Student: The target is bacterial riboflavin synthase: MDKIFTGVVQGTALILKIEENNDHLIHIVQFPEELLTGLAIGDSVSYNGCCLTVAAIDNSHVGFYLFTDTLLKTALGRLAAGDKVNIERVAA

The starting binder is this nanobody: QVQLQESGGGLVQPGGSLRLSCIASGRSIDDYTVGWFRQVPGKERTFVSGIRWRTGDAYYVNSVKGRFTISRDRAKNTVYLQMNSLKPEDTAVYYCAAMDIRLVSDYWGQGTQVTVSS

Backbone model:
């Protein structure tokens, strides 16, 4: 298996807002510039160790959906606005 | 309020094609990313593809790049997902979603089944 060259970009990001709906949460997260370069909707990131897909980007604000299964199986449901999260992603 | 209506799902053989449609109505979607999530039984919904309505910028998860094409027709207020080279792992319910991160609002369709089976 010789396929992997990865440039890993990592850092912390700030949760600005959490919107709660009946069957999911939306996290709006402020990313620092280092984590934003080359980031696109559809990319997977590690979000406090949980794999999430970037669902929206508006300037430095990045949106994530956290659906019921993720909330039941992880500690992500305990996060609140003002918390920082660890982000890791593969730089293209 | 935005209402989303999907259509175009069905049964298709591996290697086949389908085109999903999602018609939006109610209010302007200019500030929305409109796209598709899919859900395999027993798993949560995952993002497939999206298009920023205003700019036409398109986004895809890696597993569908080169096979799926998202587009929009502004006159018909419709988003299309052209799905080519379909594989059994593409079998899922496909949900249309409209997402506006600035307003922290989203809208969802009821889903359309896509089944890829020999």
């Amino acid at each position: 298996m010789d396929k992997i060259f990865t440039g890993v970009v990592q850092g912390t990001a700030l949760i600005l807002k959490i919107e709660e709906n009946n069957d999911h949460l939306i996290h709006i997260v402020q990313f620092p510039e280092e984590l934003l370069t080359g980031l696109a909707i559809g990319d997977s990131v590690s979000y406090n160790g949980c794999c999430l897909t970037v669902a929206a980007i508006d300037n430095s604000h990045v949106g994530f959906y956290l659906f019921t299964d993720t909330l039941l199986k992880t500690a992500l449901g305990r996060l609140a606005a003002g918390d920082k999260v660890n982000i890791e992603r593969v730089a293209a | 309020q935005v209402q989303l209506q999907e259509s175009g799902g069905g049964l298709v053989q591996p290697g086949g094609s389908l085109r999903l449609s999602c018609i939006a109505s109610g209010r302007s979607i200019d500030d929305y990313t409109v796209g598709w999530f899919r859900q395999v039984p027993g798993k949560e919904r995952t993002f497939v593809s999206g298009i920023r309505w205003r700019t036409g910028d398109a986004y895809y998860v890696n597993s569908v790049k080169g096979r799926f094409t998202i587009s929009r027709d502004r006159a018909k207020n419709t988003v299309y997902l052209q799905m080519n080279s379909l594989k059994p792992e593409d079998t899922a319910v496909y949900y249309c979603a409209a997402m506006d991160i600035r307003l922290v609002s989203d809208y969802w369709g009821q889903g359309t089944q896509v089944t890829v089976s020999s």

Tutor: Every structure and binding outcome here comes from prediction, and none from measurement.

Student: Numbering sequentially along each chain, the first swap is p.Asp106Glu in the binder's CDR3. Asp106 hydrogen-bonds to the target's Asn21, His24 and Tyr65. Does the variant bind better or worse than the start, our reference?

Tutor: Worse; predicted binding drops. Glutamate keeps the same partners, so the contacts don't explain it. Its extra length may fit less comfortably.

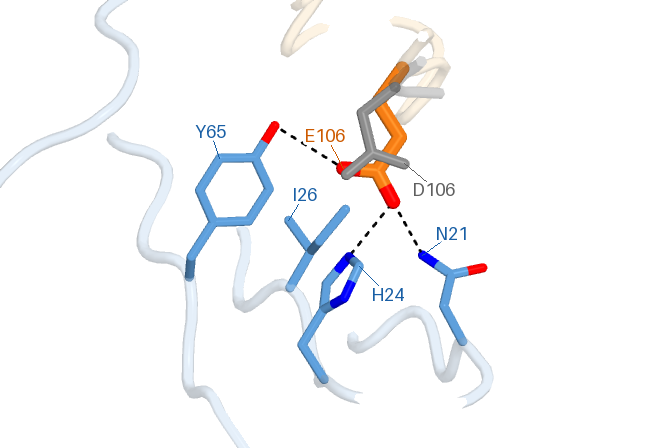
The p.Asp106Glu swap beside the target's Asn21, His24, Ile26 and Tyr65, with the old side chain gray, the new one orange and target residues blue. In every panel, a dashed line is a polar contact in that particular model; the description keeps to bonds found in a majority of the models.

Student: Arg52 in CDR2 hydrogen-bonds to the backbone of the target's Ile57, and Arg102 in CDR3 rests against its Asp58. What would you anticipate from p.Arg52Tyr with p.Arg102Tyr?

Tutor: A predicted decline. Tyr52 has no lasting contact, Tyr102 only grazes the target, and the binder's Leu103 displaces Ile101 from the target's Ile28 and Ala56. The lost bond or the shifted loop could be responsible.

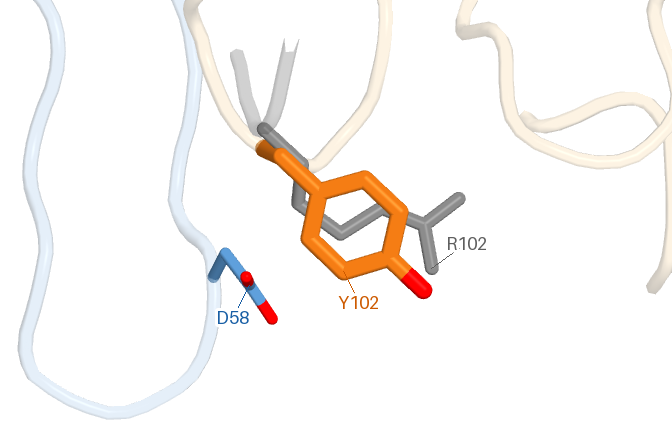
The p.Arg102Tyr swap near the target's Asp58.

Student: What do p.Ser28Thr and p.Arg102Glu do to the interaction? Ser28 in CDR1 has no steady contact, while Arg102 lies against the target's Asp58.

Tutor: They tighten it greatly in the prediction, making this the new reference. Neither new residue holds a contact, but the binder's Thr33, Tyr59 and Met99 gain the target's Ile41, Ala40 and Ile26, respectively. The loops may settle differently, though neither swap can take the credit alone.

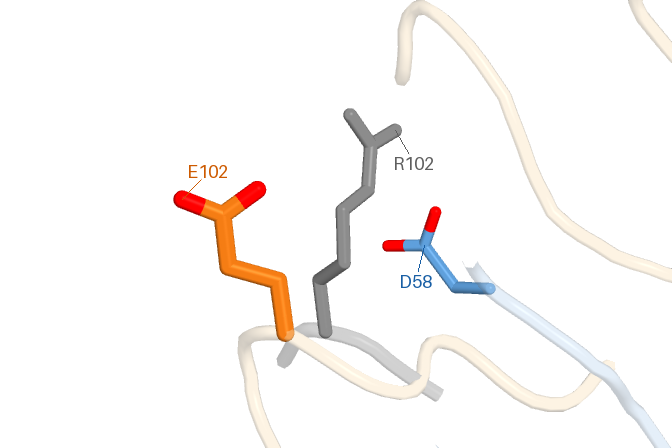
The p.Arg102Glu swap near the target's Asp58.

Student: Arg52 now touches the target's Ile41 as well as bonding to Ile57. The binder's Asp106 bonds to the target's Asn21 and His24 and lies against Ile26 and Tyr65. Does p.Arg52Lys with p.Asp106Tyr weaken binding?

Tutor: No, predicted binding looks unaffected, and the reference stays. Lys52 loses the bond to Ile57, while Tyr106 reaches more of the target and bonds to the backbone of Asn21 and His24. Gains and losses may cancel.

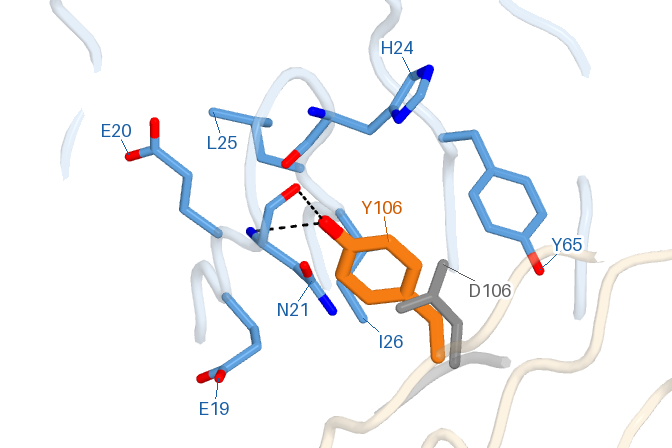
The p.Asp106Tyr swap among the target's Glu19, Asn21, His24, Leu25, Ile26 and Tyr65.

Student: Is p.Tyr59Trp with p.Asp106Ile better or worse? Tyr59 in CDR2 covers the target's Ala40 and Ile41, and Asp106 bonds to its Asn21 and His24.

Tutor: Far worse by prediction, with no reliable binding arrangement. Isoleucine's side chain cannot hydrogen-bond and tryptophan needs more room, so either could be at fault.

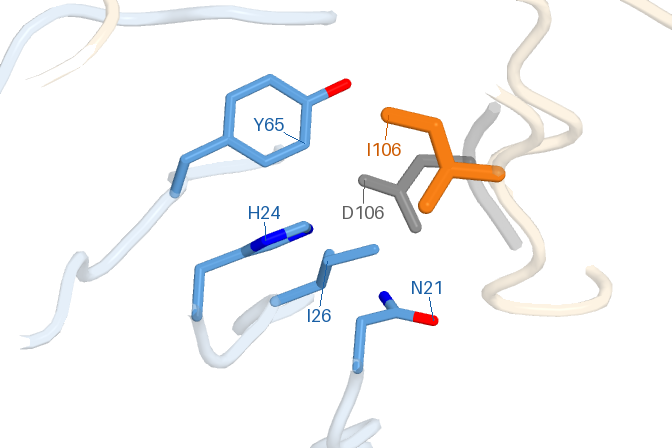
The p.Asp106Ile swap beside the target's Asn21, His24, Ile26 and Tyr65.

Student: Ala97, at the base of CDR3, only brushes the target's Tyr65. What would you expect from p.Ala97Gly?

Tutor: Essentially no predicted change, so we keep the reference. Glycine brushes Tyr65 too, suggesting that the methyl group adds little. The salt bridge from the binder's Arg45 to the target's Asp23 disappears at no evident cost.

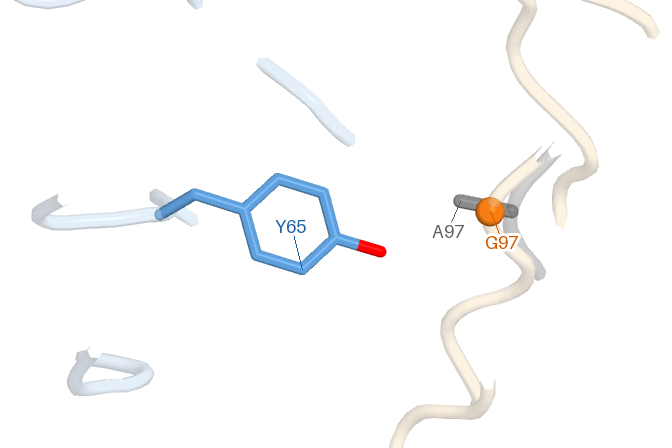
The p.Ala97Gly swap next to the target's Tyr65.

Student: What does p.Asp106Arg do, replacing the binder's acid that bonds to the target's Asn21 and His24?

Tutor: It loosens the predicted interaction severely, leaving no trustworthy placement. A long, positively charged side chain probably suits this spot poorly, though size and charge can't be separated here.

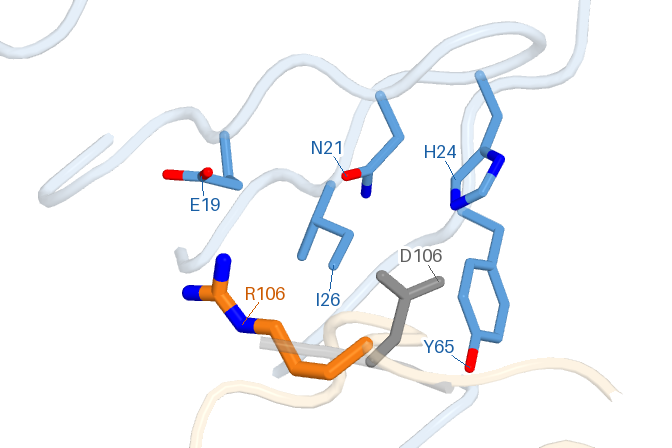
The p.Asp106Arg variant laid onto the reference's pose, with the target's Glu19, Asn21, His24, Ile26 and Tyr65.

Student: The binder's Tyr59 sits on the target's Ala40 and Ile41. Does p.Tyr59Phe weaken binding?

Tutor: Yes, it is predicted to. Phenylalanine keeps Ile41 but loses Ala40, and the binder's Met99 slips off the target's Ala55 and Ala56. Only a hydroxyl is removed, so that group may help seat the binder, even without a hydrogen bond to the target.

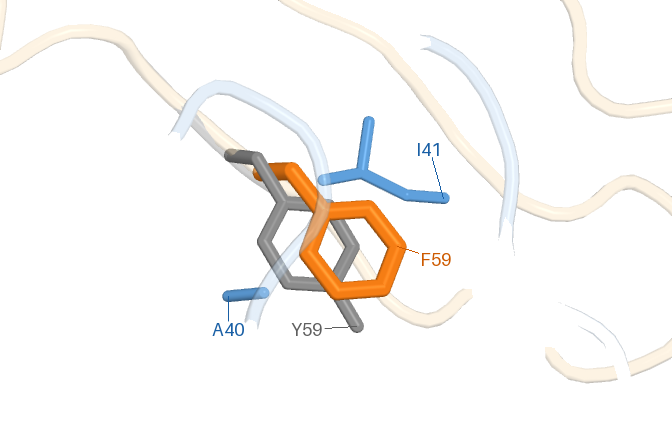
The p.Tyr59Phe swap beside the target's Ala40 and Ile41.

Student: Met99 in CDR3 spans the target's Ile26, Ala55, Ala56, Gly63 and Tyr65, and Asp106 bonds to its Asn21 and His24. Would p.Met99Ile with p.Asp106Val bind better or worse?

Tutor: Much worse; the prediction finds no convincing complex. Branched isoleucine may lack methionine's flexible reach, and valine has no polar group to offer, but their effects are entangled.

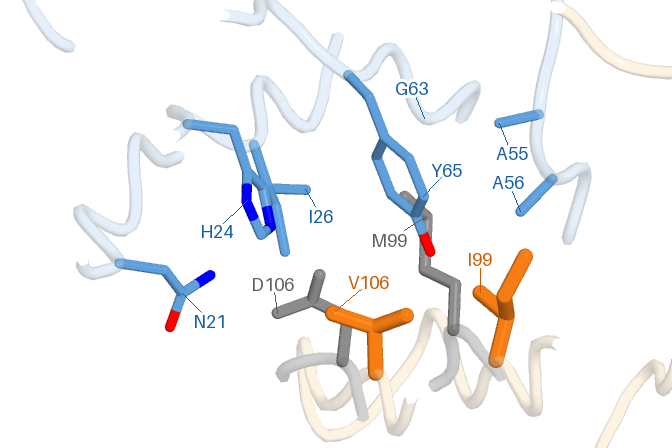
The p.Met99Ile and p.Asp106Val swaps with the target's Asn21, His24, Ile26, Ala55, Ala56, Gly63 and Tyr65.

Student: What would you anticipate from p.Tyr59Thr with p.Met99Gly? Tyr59 covers the target's Ala40 and Ile41, and Met99 the patch from its Ala55 across to Tyr65.

Tutor: A steep predicted decline, again without a dependable arrangement. Both swaps shrink side chains that cover nonpolar surface, which plausibly leaves too little packing.

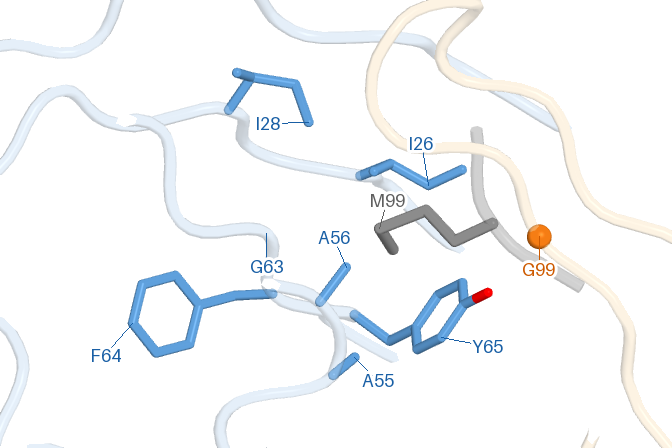
The p.Met99Gly swap over the target's Ile26, Ala55, Ala56, Gly63 and Tyr65.

Student: What about p.Tyr59Leu with p.Asp106Glu, changing the binder's ring on the target's Ala40 and Ile41 and its acid at the target's Asn21 and His24?

Tutor: The predicted interaction loosens sharply, and the binder's position is uncertain. Glutamate already hurt in the starting design, and losing the ring may add to that.

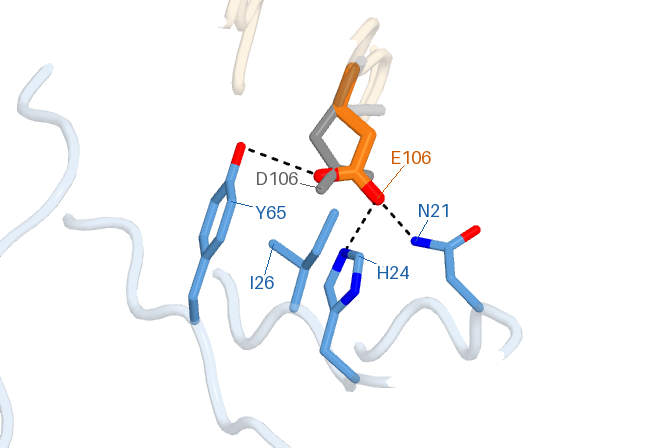
The p.Asp106Glu swap beside the target's Asn21, His24, Ile26 and Tyr65.

Student: Ile101 in CDR3 nestles among the target's Ile28, Ala56, Ile57, Asp58, His61 and Val62, while Tyr59 covers its Ala40 and Ile41. Does p.Tyr59His with p.Ile101Trp weaken binding?

Tutor: Yes, greatly, according to the prediction. His59 loses the target's Ala40, and Trp101 shifts toward its Ile26 and Gly63, leaving Asp58 and His61. Tryptophan may be too bulky for isoleucine's niche, although histidine could share the blame.

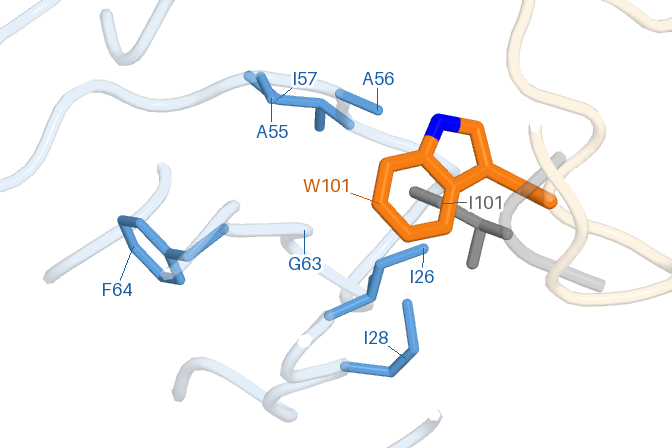
The p.Ile101Trp swap among the target's Ile26, Ile28, Ala56, Ile57 and Gly63.

Student: Is p.Ile101Phe with p.Asp106Lys better or worse? Ile101 fills that niche by the target's Ile28 and Ala56, and Asp106 bonds to its Asn21 and His24.

Tutor: Predicted binding is far worse, with no credible placement. Lysine resembles the arginine that fared badly at 106, so this says little about phenylalanine alone.

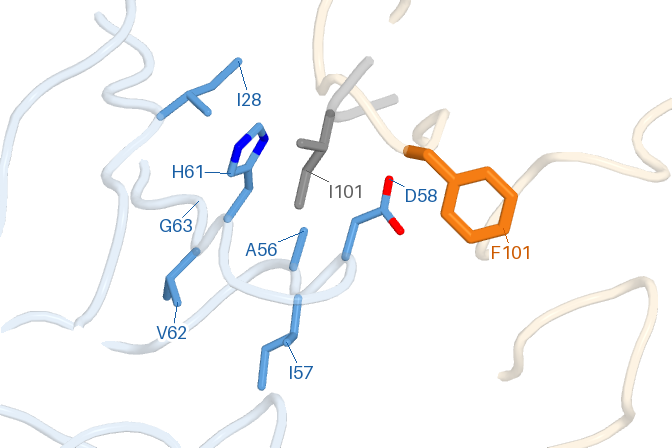
The p.Ile101Phe swap among the target's Ile28, Ala56, Asp58, His61 and Val62.

Student: What would you expect from p.Asp106Ser, given Asp106's bonds to the target's Asn21 and His24 and its contact with Ile26 and Tyr65?

Tutor: A predicted improvement, and this becomes the reference. Serine gives up Asn21 but keeps the rest, including the His24 bond, and the binder's Met99 gains the target's Phe64. A small, neutral, polar group probably sits more easily than a charge against Ile26 and Tyr65.

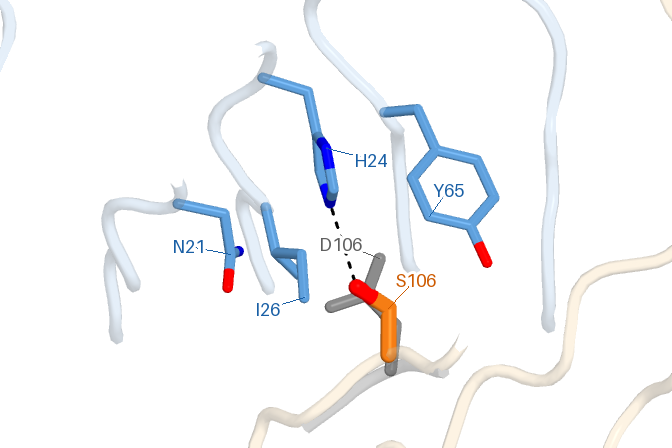
The p.Asp106Ser swap beside the target's Asn21, His24, Ile26 and Tyr65.

Student: Val104 in CDR3 leans on the target's Lys17 and Ile28. What does p.Val104Thr do?

Tutor: It loosens the modelled interaction greatly. Threonine keeps those neighbors and adds the target's Glu19 and Ile26, but the binder's Thr33, Phe37 and Arg52 lose contacts. The shapes are similar, so the likely cost is a hydroxyl against nonpolar surface.

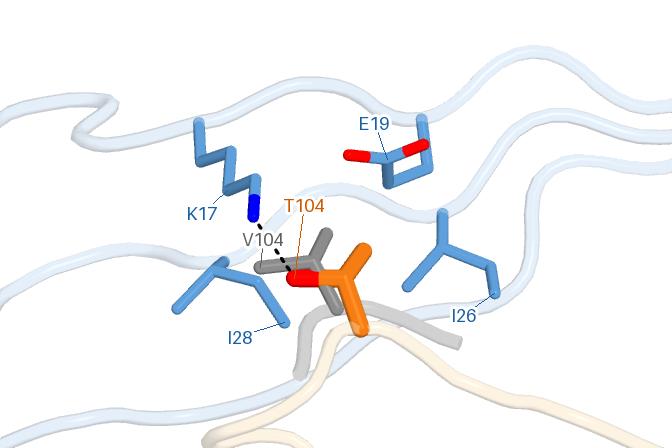
The p.Val104Thr swap with the target's Lys17, Glu19, Ile26 and Ile28.

Student: Thr33 in CDR1 touches the target's Ile41 and Ala56, and the binder's Ala97 grazes the target's Tyr65. Does p.Thr33Phe with p.Ala97Val weaken binding?

Tutor: Yes, the predicted loss is large. Phe33 adds the target's Ile57 and Val97 presses on Tyr65, but the binder's Met99 loses the target's Ala55 and Ala56. Added bulk at either site may push existing packing aside.

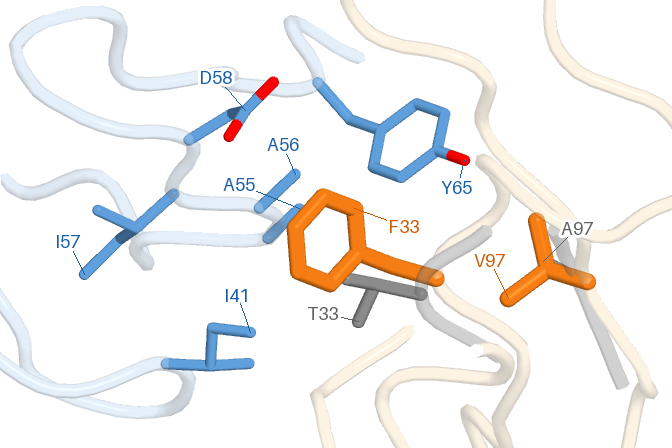
The p.Thr33Phe and p.Ala97Val swaps with the target's Ile41, Ala55, Ala56, Ile57 and Tyr65.

Student: The binder's Ser106 bonds to the target's His24 and touches Ile26 and Tyr65. Does p.Ser106Tyr bind better or worse?

Tutor: Worse; predicted binding falls. Tyrosine reaches the target's Glu19 and bonds to the backbone of Asn21 and His24, but the binder's Met99 loses the target's Phe64 and the Arg45 salt bridge goes. Those new bonds may only partly repay the bulk.

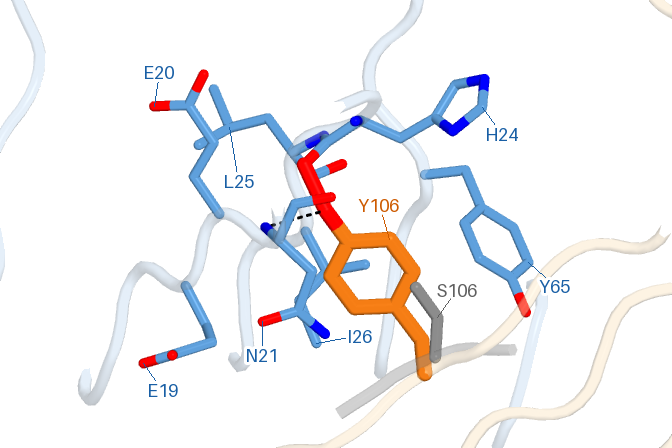
The p.Ser106Tyr swap among the target's Glu19, Asn21, His24, Ile26 and Tyr65.

Student: Which design comes out best?

Tutor: The one carrying p.Ser28Thr, p.Arg102Glu and p.Asp106Ser. It has a confidently modelled interface and is predicted to bind far better than the start.

Its sequence is: QVQLQESGGGLVQPGGSLRLSCIASGRTIDDYTVGWFRQVPGKERTFVSGIRWRTGDAYYVNSVKGRFTISRDRAKNTVYLQMNSLKPEDTAVYYCAAMDIELVSSYWGQGTQVTVSS

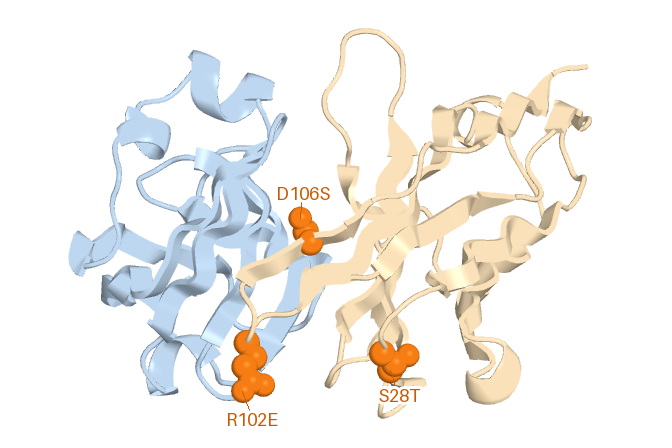
The whole final complex, with the target pale blue, the binder pale orange and the side chains that differ from the start as orange spheres.

Student: So what does this target want from a binder?

Tutor: The predictions favor nonpolar CDR3 side chains lying across the target's strands: flexible Met99 over Ile26, Ala55, Ala56 and Tyr65, Ile101 by Ile28 and His61, and Val104 by Lys17 and Ile28. Of those three, only Val104 is tested alone. At binder position 106 they favor a small, neutral hydrogen-bonding partner for the target's His24, and at 59 a tyrosine over its Ala40 and Ile41. Thr28 and Glu102 help as a pair, apparently indirectly.

The binder's framework supplies further contacts, untested by any swap: Phe37 and Trp108 on the target's Tyr65 and Phe67, Phe47 on its Ile41, Glu44 bonded to its Thr70, and Arg45 paired with its Asp23.

The predictions argue against long charged side chains at binder position 106, a hydroxyl at 104 and replacing Tyr59. Less firmly, since those swaps come in pairs, they discourage replacing Met99, large rings at 33 or 101, and branched nonpolar residues at 106. Extra contacts at one residue are a poor guide when packing elsewhere gives way.